Biochemist: Our target is the regulatory protein RecX, a bacterial modulator of RecA.

Target sequence: MYQKRQAPTLSSKEAAIQLLSRRDHGLYELHQKLAMKGYEEADIEAAINFCLEHNYLDDLRYAKSQVRQHVYKGHGERRIRQELNQKRVAESVIEQAMAEEPQDWFELAKLAAEKKFKGIKAKDQKEYAKQVRFLQYRGYSFDQISYALSFEDED

Starting minibinder, 69 residues: GSSFGAGGITDEGQYLLMMQALDIDELLDIARWMAGADEDADPEEIYNALSDPQKQMFRQAMRKLLAQQ

Backbone model:
Amino acid sequence: MYQKRQAPTLSSKEAAIQLLSRRDHGLYELHQKLAMKGYEEADIEAAINFCLEHNYLDDLRYAKSQVRQHVYKGHGERRIRQELNQKRVAESVIEQAMAEEPQDWFELAKLAAEKKFKGIKAKDQKEYAKQVRFLQYRGYSFDQISYALSFEDED
Amino acid sequence: GSSFGAGGITDEGQYLLMMQALDIDELLDIARWMAGADEDADPEEIYNALSDPQKQMFRQAMRKLLAQQ
Repeated sequence: MYQKRQAPTLSSKEAAIQLLSRRDHGLYELHQKLAMKGYEEADIEAAINFCLEHNYLDDLRYAKSQVRQHVYKGHGERRIRQELNQKRVAESVIEQAMAEEPQDWFELAKLAAEKKFKGIKAKDQKEYAKQVRFLQYRGYSFDQISYALSFEDED
Repeated sequence: GSSFGAGGITDEGQYLLMMQALDIDELLDIARWMAGADEDADPEEIYNALSDPQKQMFRQAMRKLLAQQ
């Protein structure tokens, strides 16, 4: 009596190609997914090398896609850098992705604040602290938050 | 060093941030950020990555959101 764990009929390479056909992945992320599927390290490395050779994996392309997705979600630069670091994207690649996907972080912080707080100014210090905390979690700097919450500059 | 997640936010600030979540998706995103959990982590993985105090905060925030359902 022999029971398949996850009925894995795909080779590591086939599994990698299937994952990448759905969206870009970083090298580290793909490695982790194949490991969670139970493939042996040597098979994972071979699959990754194959994908690198065929440009199915490209950490710069992945990082740029991640920047765009996070911006769409209203996330700021600091959070995006943290997320890419967690995916073990090299710092030089992160810098290049940010440069090739330039953003107006001040206006993005303002848009995030307007969406969350609907243009309603904080009435006291306690409410203002709540607004700052939210934008900090989204990954904006203090200068960007200050700009985003300074509704009084426009009368 | 690696300053990930809730760096610079006190425990009280973390609690207040979770309590201001407007829906379950926002609460999960806040929790994932605090825990440093993977972007693709499912809700169970996110919860398990939280510290014990953060788990308590999360449960209270979730109860609030579910009561608003």

What is the site like?

Structural biologist: It is mostly helical and positively charged, with RecX's R79, K87, K116, K130, R133 and R138 alongside its aromatic F134 and Y137. The binder meets it with two helices and nearby loops. All structures and outcomes here are computed predictions, plausible but untested. Each candidate is built on and compared with the reference, the best design so far.

Biochemist: Is binding impaired by E39K?

Structural biologist: Yes, severely, the prediction says. The binder's loop residue E39 only grazes target K87, yet with lysine no reliable pose emerges. Reversing the charge beside a basic surface may cause repulsion.

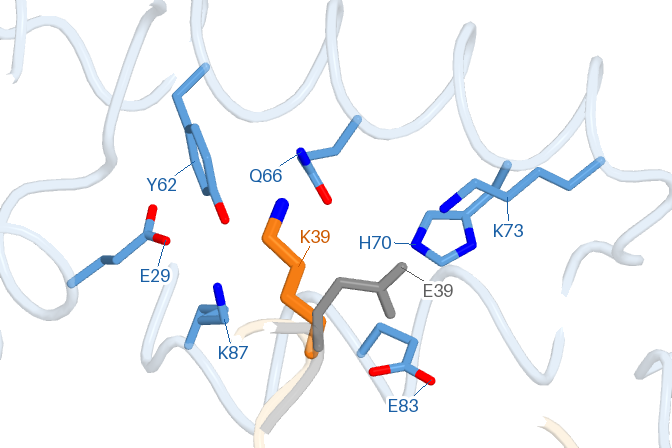
E39K laid onto the reference pose near target E83 and K87, with the old side chain gray, the new one orange and target residues blue. Only one of the repeated predictions is pictured each time, with dashes for its possible hydrogen bonds; the text follows the consensus of the predictions, so the two can differ.

Biochemist: If the L17F candidate were built, would it beat the reference?

Structural biologist: Probably not; it is predicted to fall far short. L17, on the binder's first helix, rests against target R133 and Y137. With phenylalanine the binder cannot be placed with confidence, perhaps because the ring is too bulky.

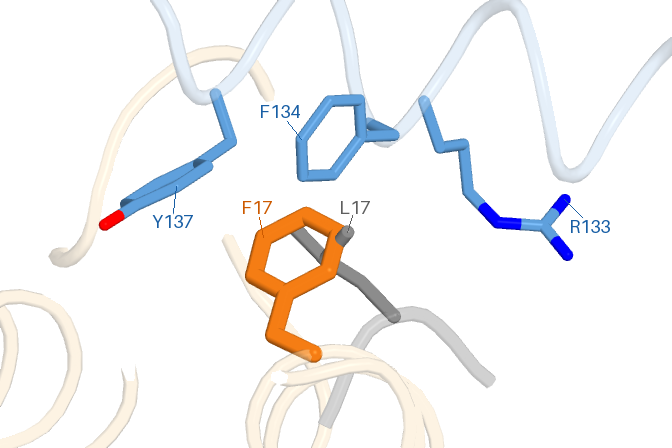
L17F beside target R133, F134 and Y137.

Biochemist: Should I30V be considered a downgrade?

Structural biologist: Yes, a large predicted downgrade. Like isoleucine, valine at this second-helix position lies against target Y137, and it adds a backbone hydrogen bond there. But the pose shifts: binder L17 leaves Y137, while binder M18 reaches it and, with binder Q14, meets target R133. The missing methyl group may help seat the binder.

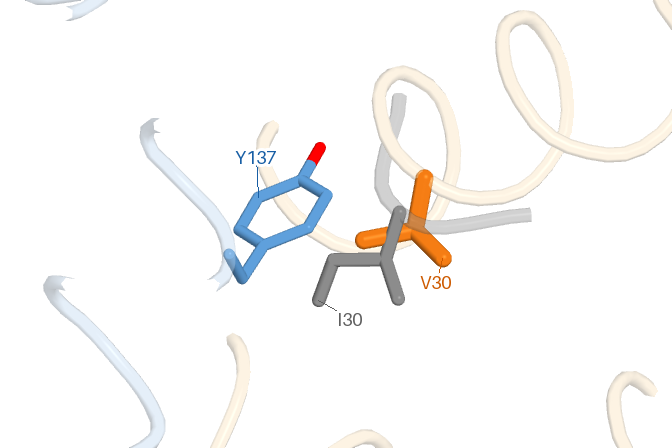
I30V beside target Y137.

Biochemist: Is binding better after W33Y, or not?

Structural biologist: Not better; predicted binding is about unchanged. Either ring on the second helix lies against target R79 and Y137, so a smaller aromatic seems sufficient. W33 stays.

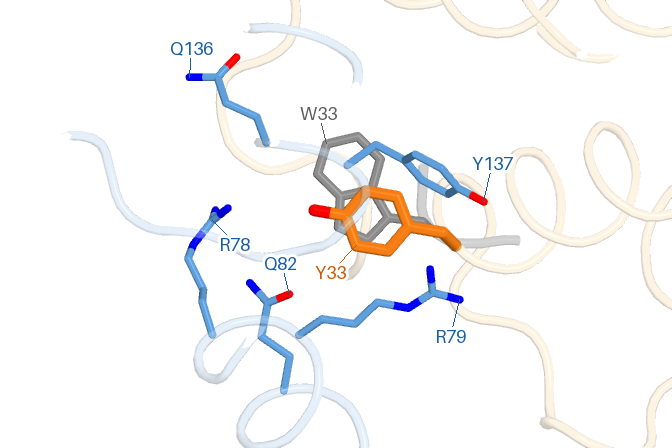
W33Y with target R79, Q82 and Y137.

Biochemist: With D29T, would the complex be more or less stable?

Structural biologist: Far less stable, as modelled. D29, on the binder's second helix, forms a salt bridge with target R79 and a hydrogen bond with target Y137. Threonine has a hydroxyl but no charge to pair with arginine, and it yields no dependable pose.

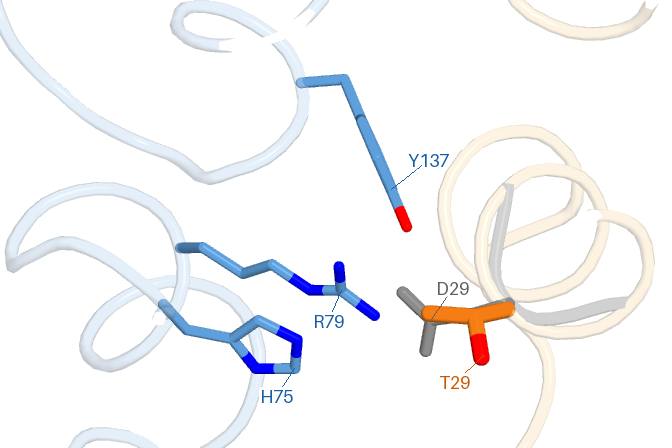
D29T laid onto the reference pose near target H75, R79 and Y137.

Biochemist: Does R32Y impair binding?

Structural biologist: No, it is predicted to be preserved. Binder R32, also on the second helix, pairs with target E83 but sits near the positive target R79. Tyrosine removes that like-charge encounter and hydrogen-bonds to E83, while binder D38 loses its salt bridge to target K87. Gains and losses may cancel, and R32 stays.

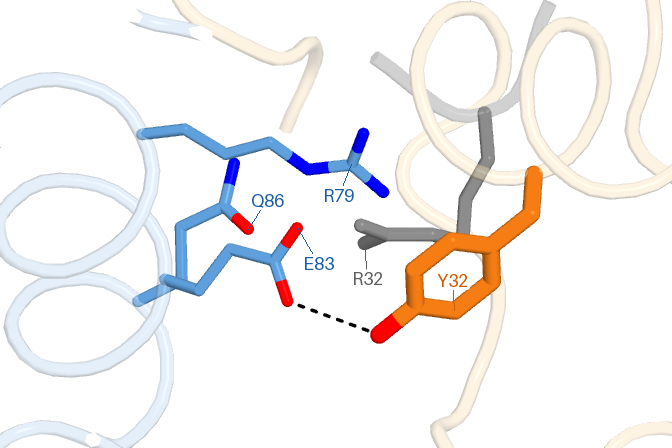
R32Y with target R79, E83 and Q86.

Biochemist: Would a D29F candidate outdo the reference?

Structural biologist: Probably not; its computed binding is far worse. No convincing pose appears. Phenylalanine can supply neither the salt bridge to target R79 nor the hydrogen bond to target Y137, and hydrophobic bulk seems no substitute.

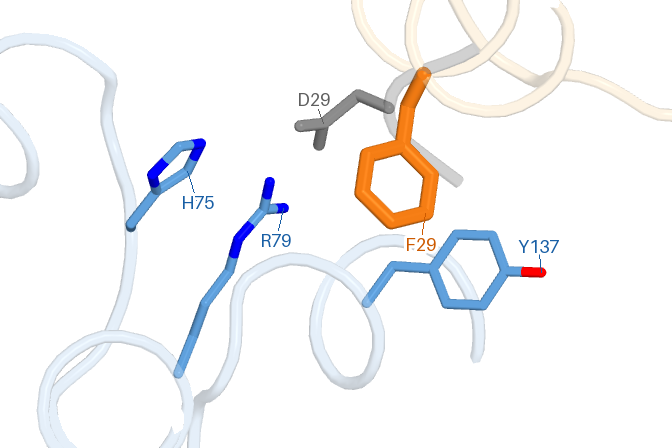
D29F near target H75, R79 and Y137.

Biochemist: Does A37S count as a downgrade?

Structural biologist: Yes, a predicted downgrade. The binder's loop residue A37 has no steady target contact, and serine just brushes target K87. The pose moves, bringing binder M18 onto target R133 and Y137 and binder L22 onto target F134. However, binder L17 loses Y137 and binder D38 loses K87, which may outweigh the new packing.

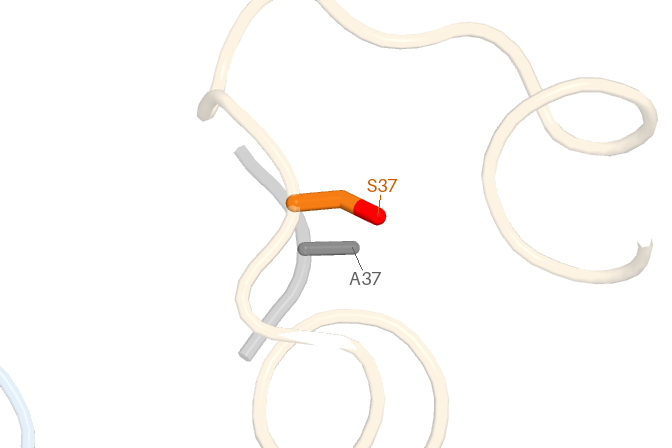
A37S, with the old binder laid onto the new pose and no target residue close enough to draw.

Biochemist: Is binding better after L17I?

Structural biologist: No, it is predicted to be worse. Isoleucine keeps leucine's contacts with target R133 and Y137, and binder Q20 even gains one with target F134. The contacts don't explain this loss.

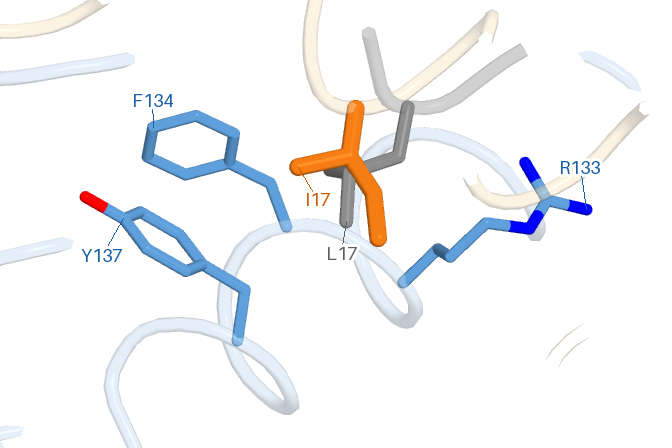
L17I beside target R133, F134 and Y137.

Biochemist: If L22S went into the binder, would the complex be more or less stable?

Structural biologist: Much more stable, by prediction. In the loop between the binder's first two helices, leucine merely leans on target K116, whereas serine hydrogen-bonds to it. Binder E26 also settles against target F134. A small polar group probably suits the charged lysine better than a greasy one does. This candidate becomes the reference.

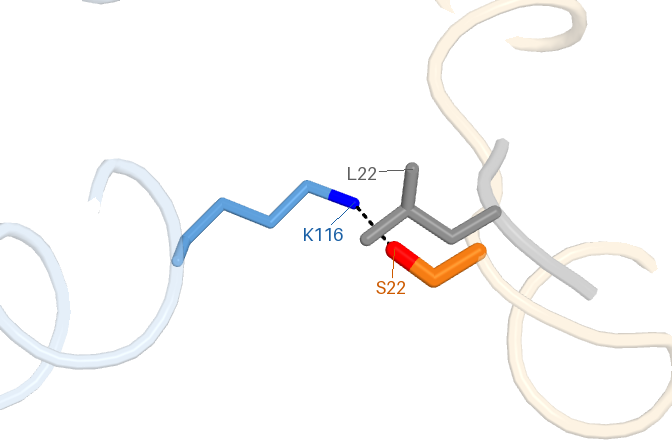
L22S beside target K116.

Biochemist: With S22 in place, is binding impaired by A37Q?

Structural biologist: No, modelled binding holds. Alanine only skims target Q86, and glutamine finds no lasting partner, so little appears to be lost or gained. A37 stays.

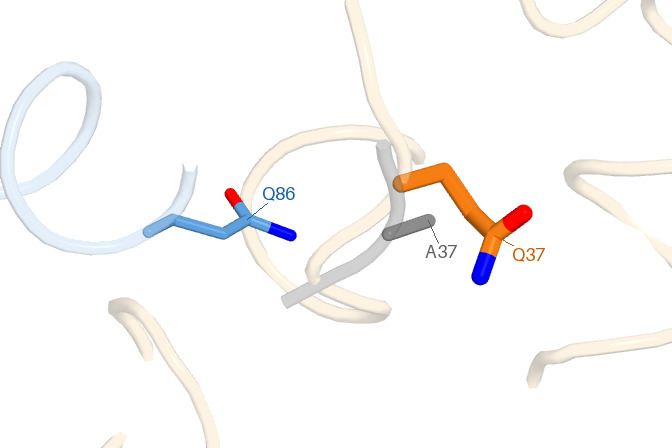
A37Q near target Q86.

Biochemist: Assuming L17E were built, would it bind better than the reference?

Structural biologist: Probably not; it is expected to fall well short. In this reference, binder L17 nestles against target R133, F134 and Y137. Glutamate gives no trustworthy pose despite the nearby arginine, suggesting that this spot needs hydrophobic packing more than an opposite charge.

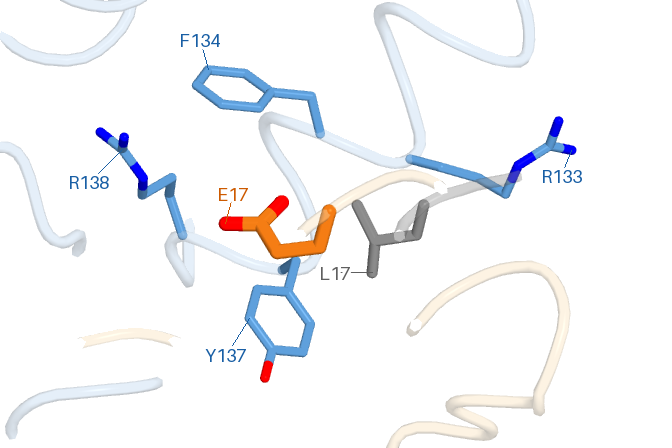
L17E with target R133, F134, Y137 and R138.

Biochemist: Should we regard E39L as a downgrade?

Structural biologist: No, essentially a lateral move in the predictions. Binder E39 now forms a salt bridge with target K87; leucine instead lies against target Q69, H70 and K73. Elsewhere, binder Q20 and D29 gain hydrogen bonds to target R133 and H75, while binder G36 and D40 lose their links to target Q86 and K33. The trade looks even, and E39 stays.

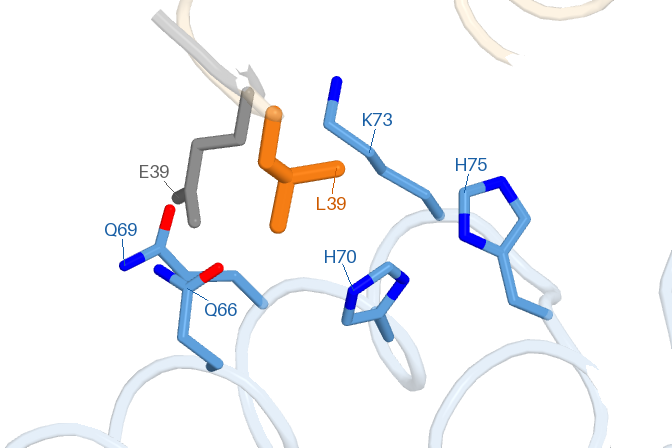
E39L near target Q69, H70 and K73, with the old binder laid onto the new pose.

Biochemist: Is binding better after Q20E, or not?

Structural biologist: Better, yes, as computed. Glutamate at this first-helix position keeps the backbone hydrogen bond to target K116 and the packing against target K130. It trades a hydrogen bond to K130's backbone for a salt bridge with target R133. That pairing apparently outweighs the packing lost between binder F4 and target Q82, and between binder L17 and target R133 and F134. The reference now carries Q20E/L22S.

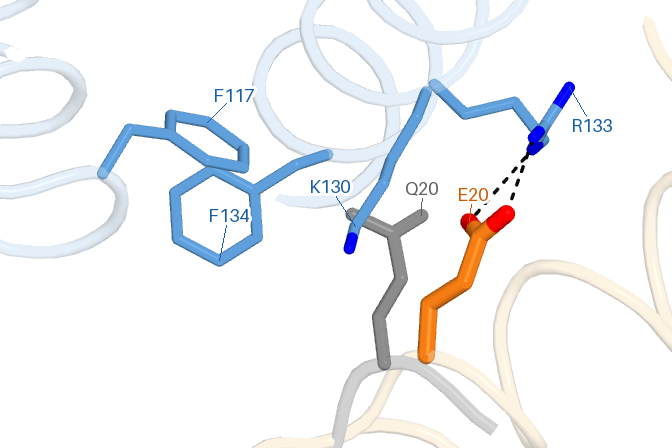
Q20E with target K130, R133 and F134.

Biochemist: Would D29W make the complex more or less stable?

Structural biologist: Much less stable, according to the prediction. Tryptophan removes the carboxylate that links target R79 and Y137, and no credible pose remains. As with threonine and phenylalanine, losing that acid is the likely cause.

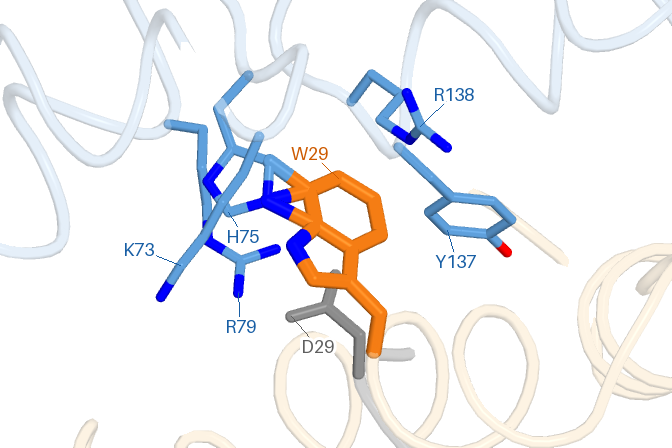
D29W near target H75, R79 and Y137.

Biochemist: Is binding impaired by E26A?

Structural biologist: Yes, predicted binding drops sharply. E26, on the binder's second helix, forms salt bridges with target K116 and R138, while alanine hardly reaches target Y137. Binder L17 regains target R133, but binder E20 and S22 lose their hydrogen bonds to K116. The glutamate may therefore hold that lysine in place for its neighbours.

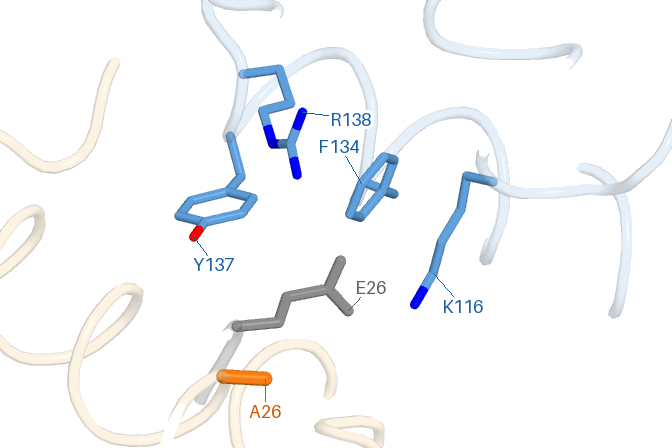
E26A with target K116, Y137 and R138.

Biochemist: If E20D were built, would it beat the reference?

Structural biologist: Probably not; it is predicted to fall short. Aspartate keeps the backbone hydrogen bond to target K116 and the packing against target K130, but its salt bridge goes to K130 instead of target R133. With the charge unchanged, glutamate's extra reach seems to matter.

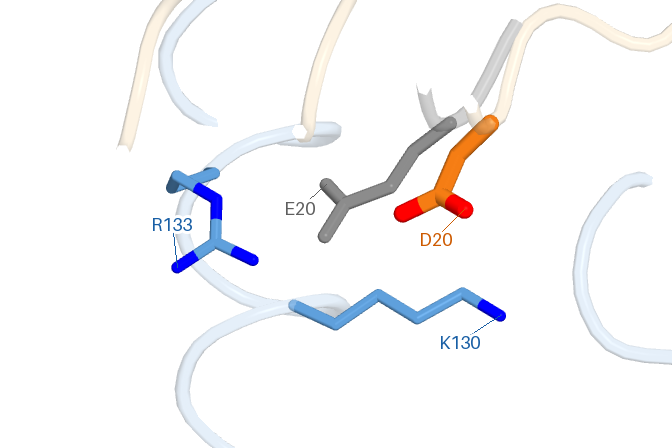
E20D beside target K130 and R133.

Biochemist: Which design is best overall?

Structural biologist: The Q20E/L22S candidate, predicted to bind far better than the start, with a confidently modelled interface.

Its sequence: GSSFGAGGITDEGQYLLMMEASDIDELLDIARWMAGADEDADPEEIYNALSDPQKQMFRQAMRKLLAQQ

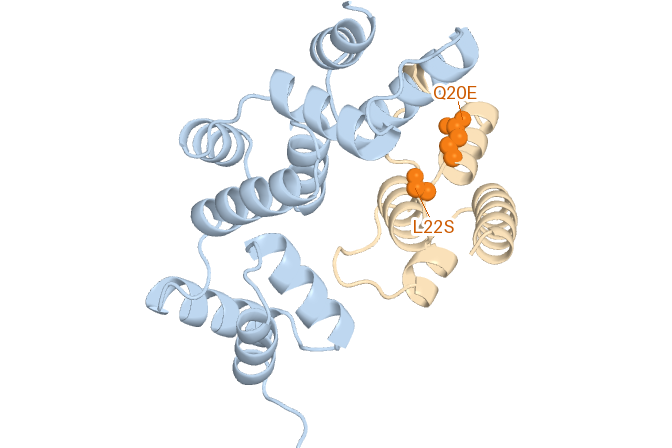
The final complex, with RecX pale blue, the binder pale orange and the Q20E/L22S side chains as orange spheres.

Biochemist: So what does RecX want from a binder?

Structural biologist: The predictions favor well-placed acids around a closely fitted hydrophobic patch. Binder D29 pairs with target R79 and hydrogen-bonds to target Y137, binder E26 pairs with target K116 and R138, and binder E20 reaches target R133. At binder position 22, they prefer a small hydrogen-bonding serine to leucine. Against target Y137, they favor binder L17 and I30, plus an aromatic at position 33, either tryptophan or tyrosine.

The binder's edge is more forgiving, accepting tyrosine at 32, glutamine at 37 or leucine at 39, though serine at 37 and lysine at 39 are disfavored. Above all, the predictions argue against removing the acids at binder positions 26 and 29, shortening the one at 20, or altering the fit at 17 and 30, where even conservative changes cost predicted binding.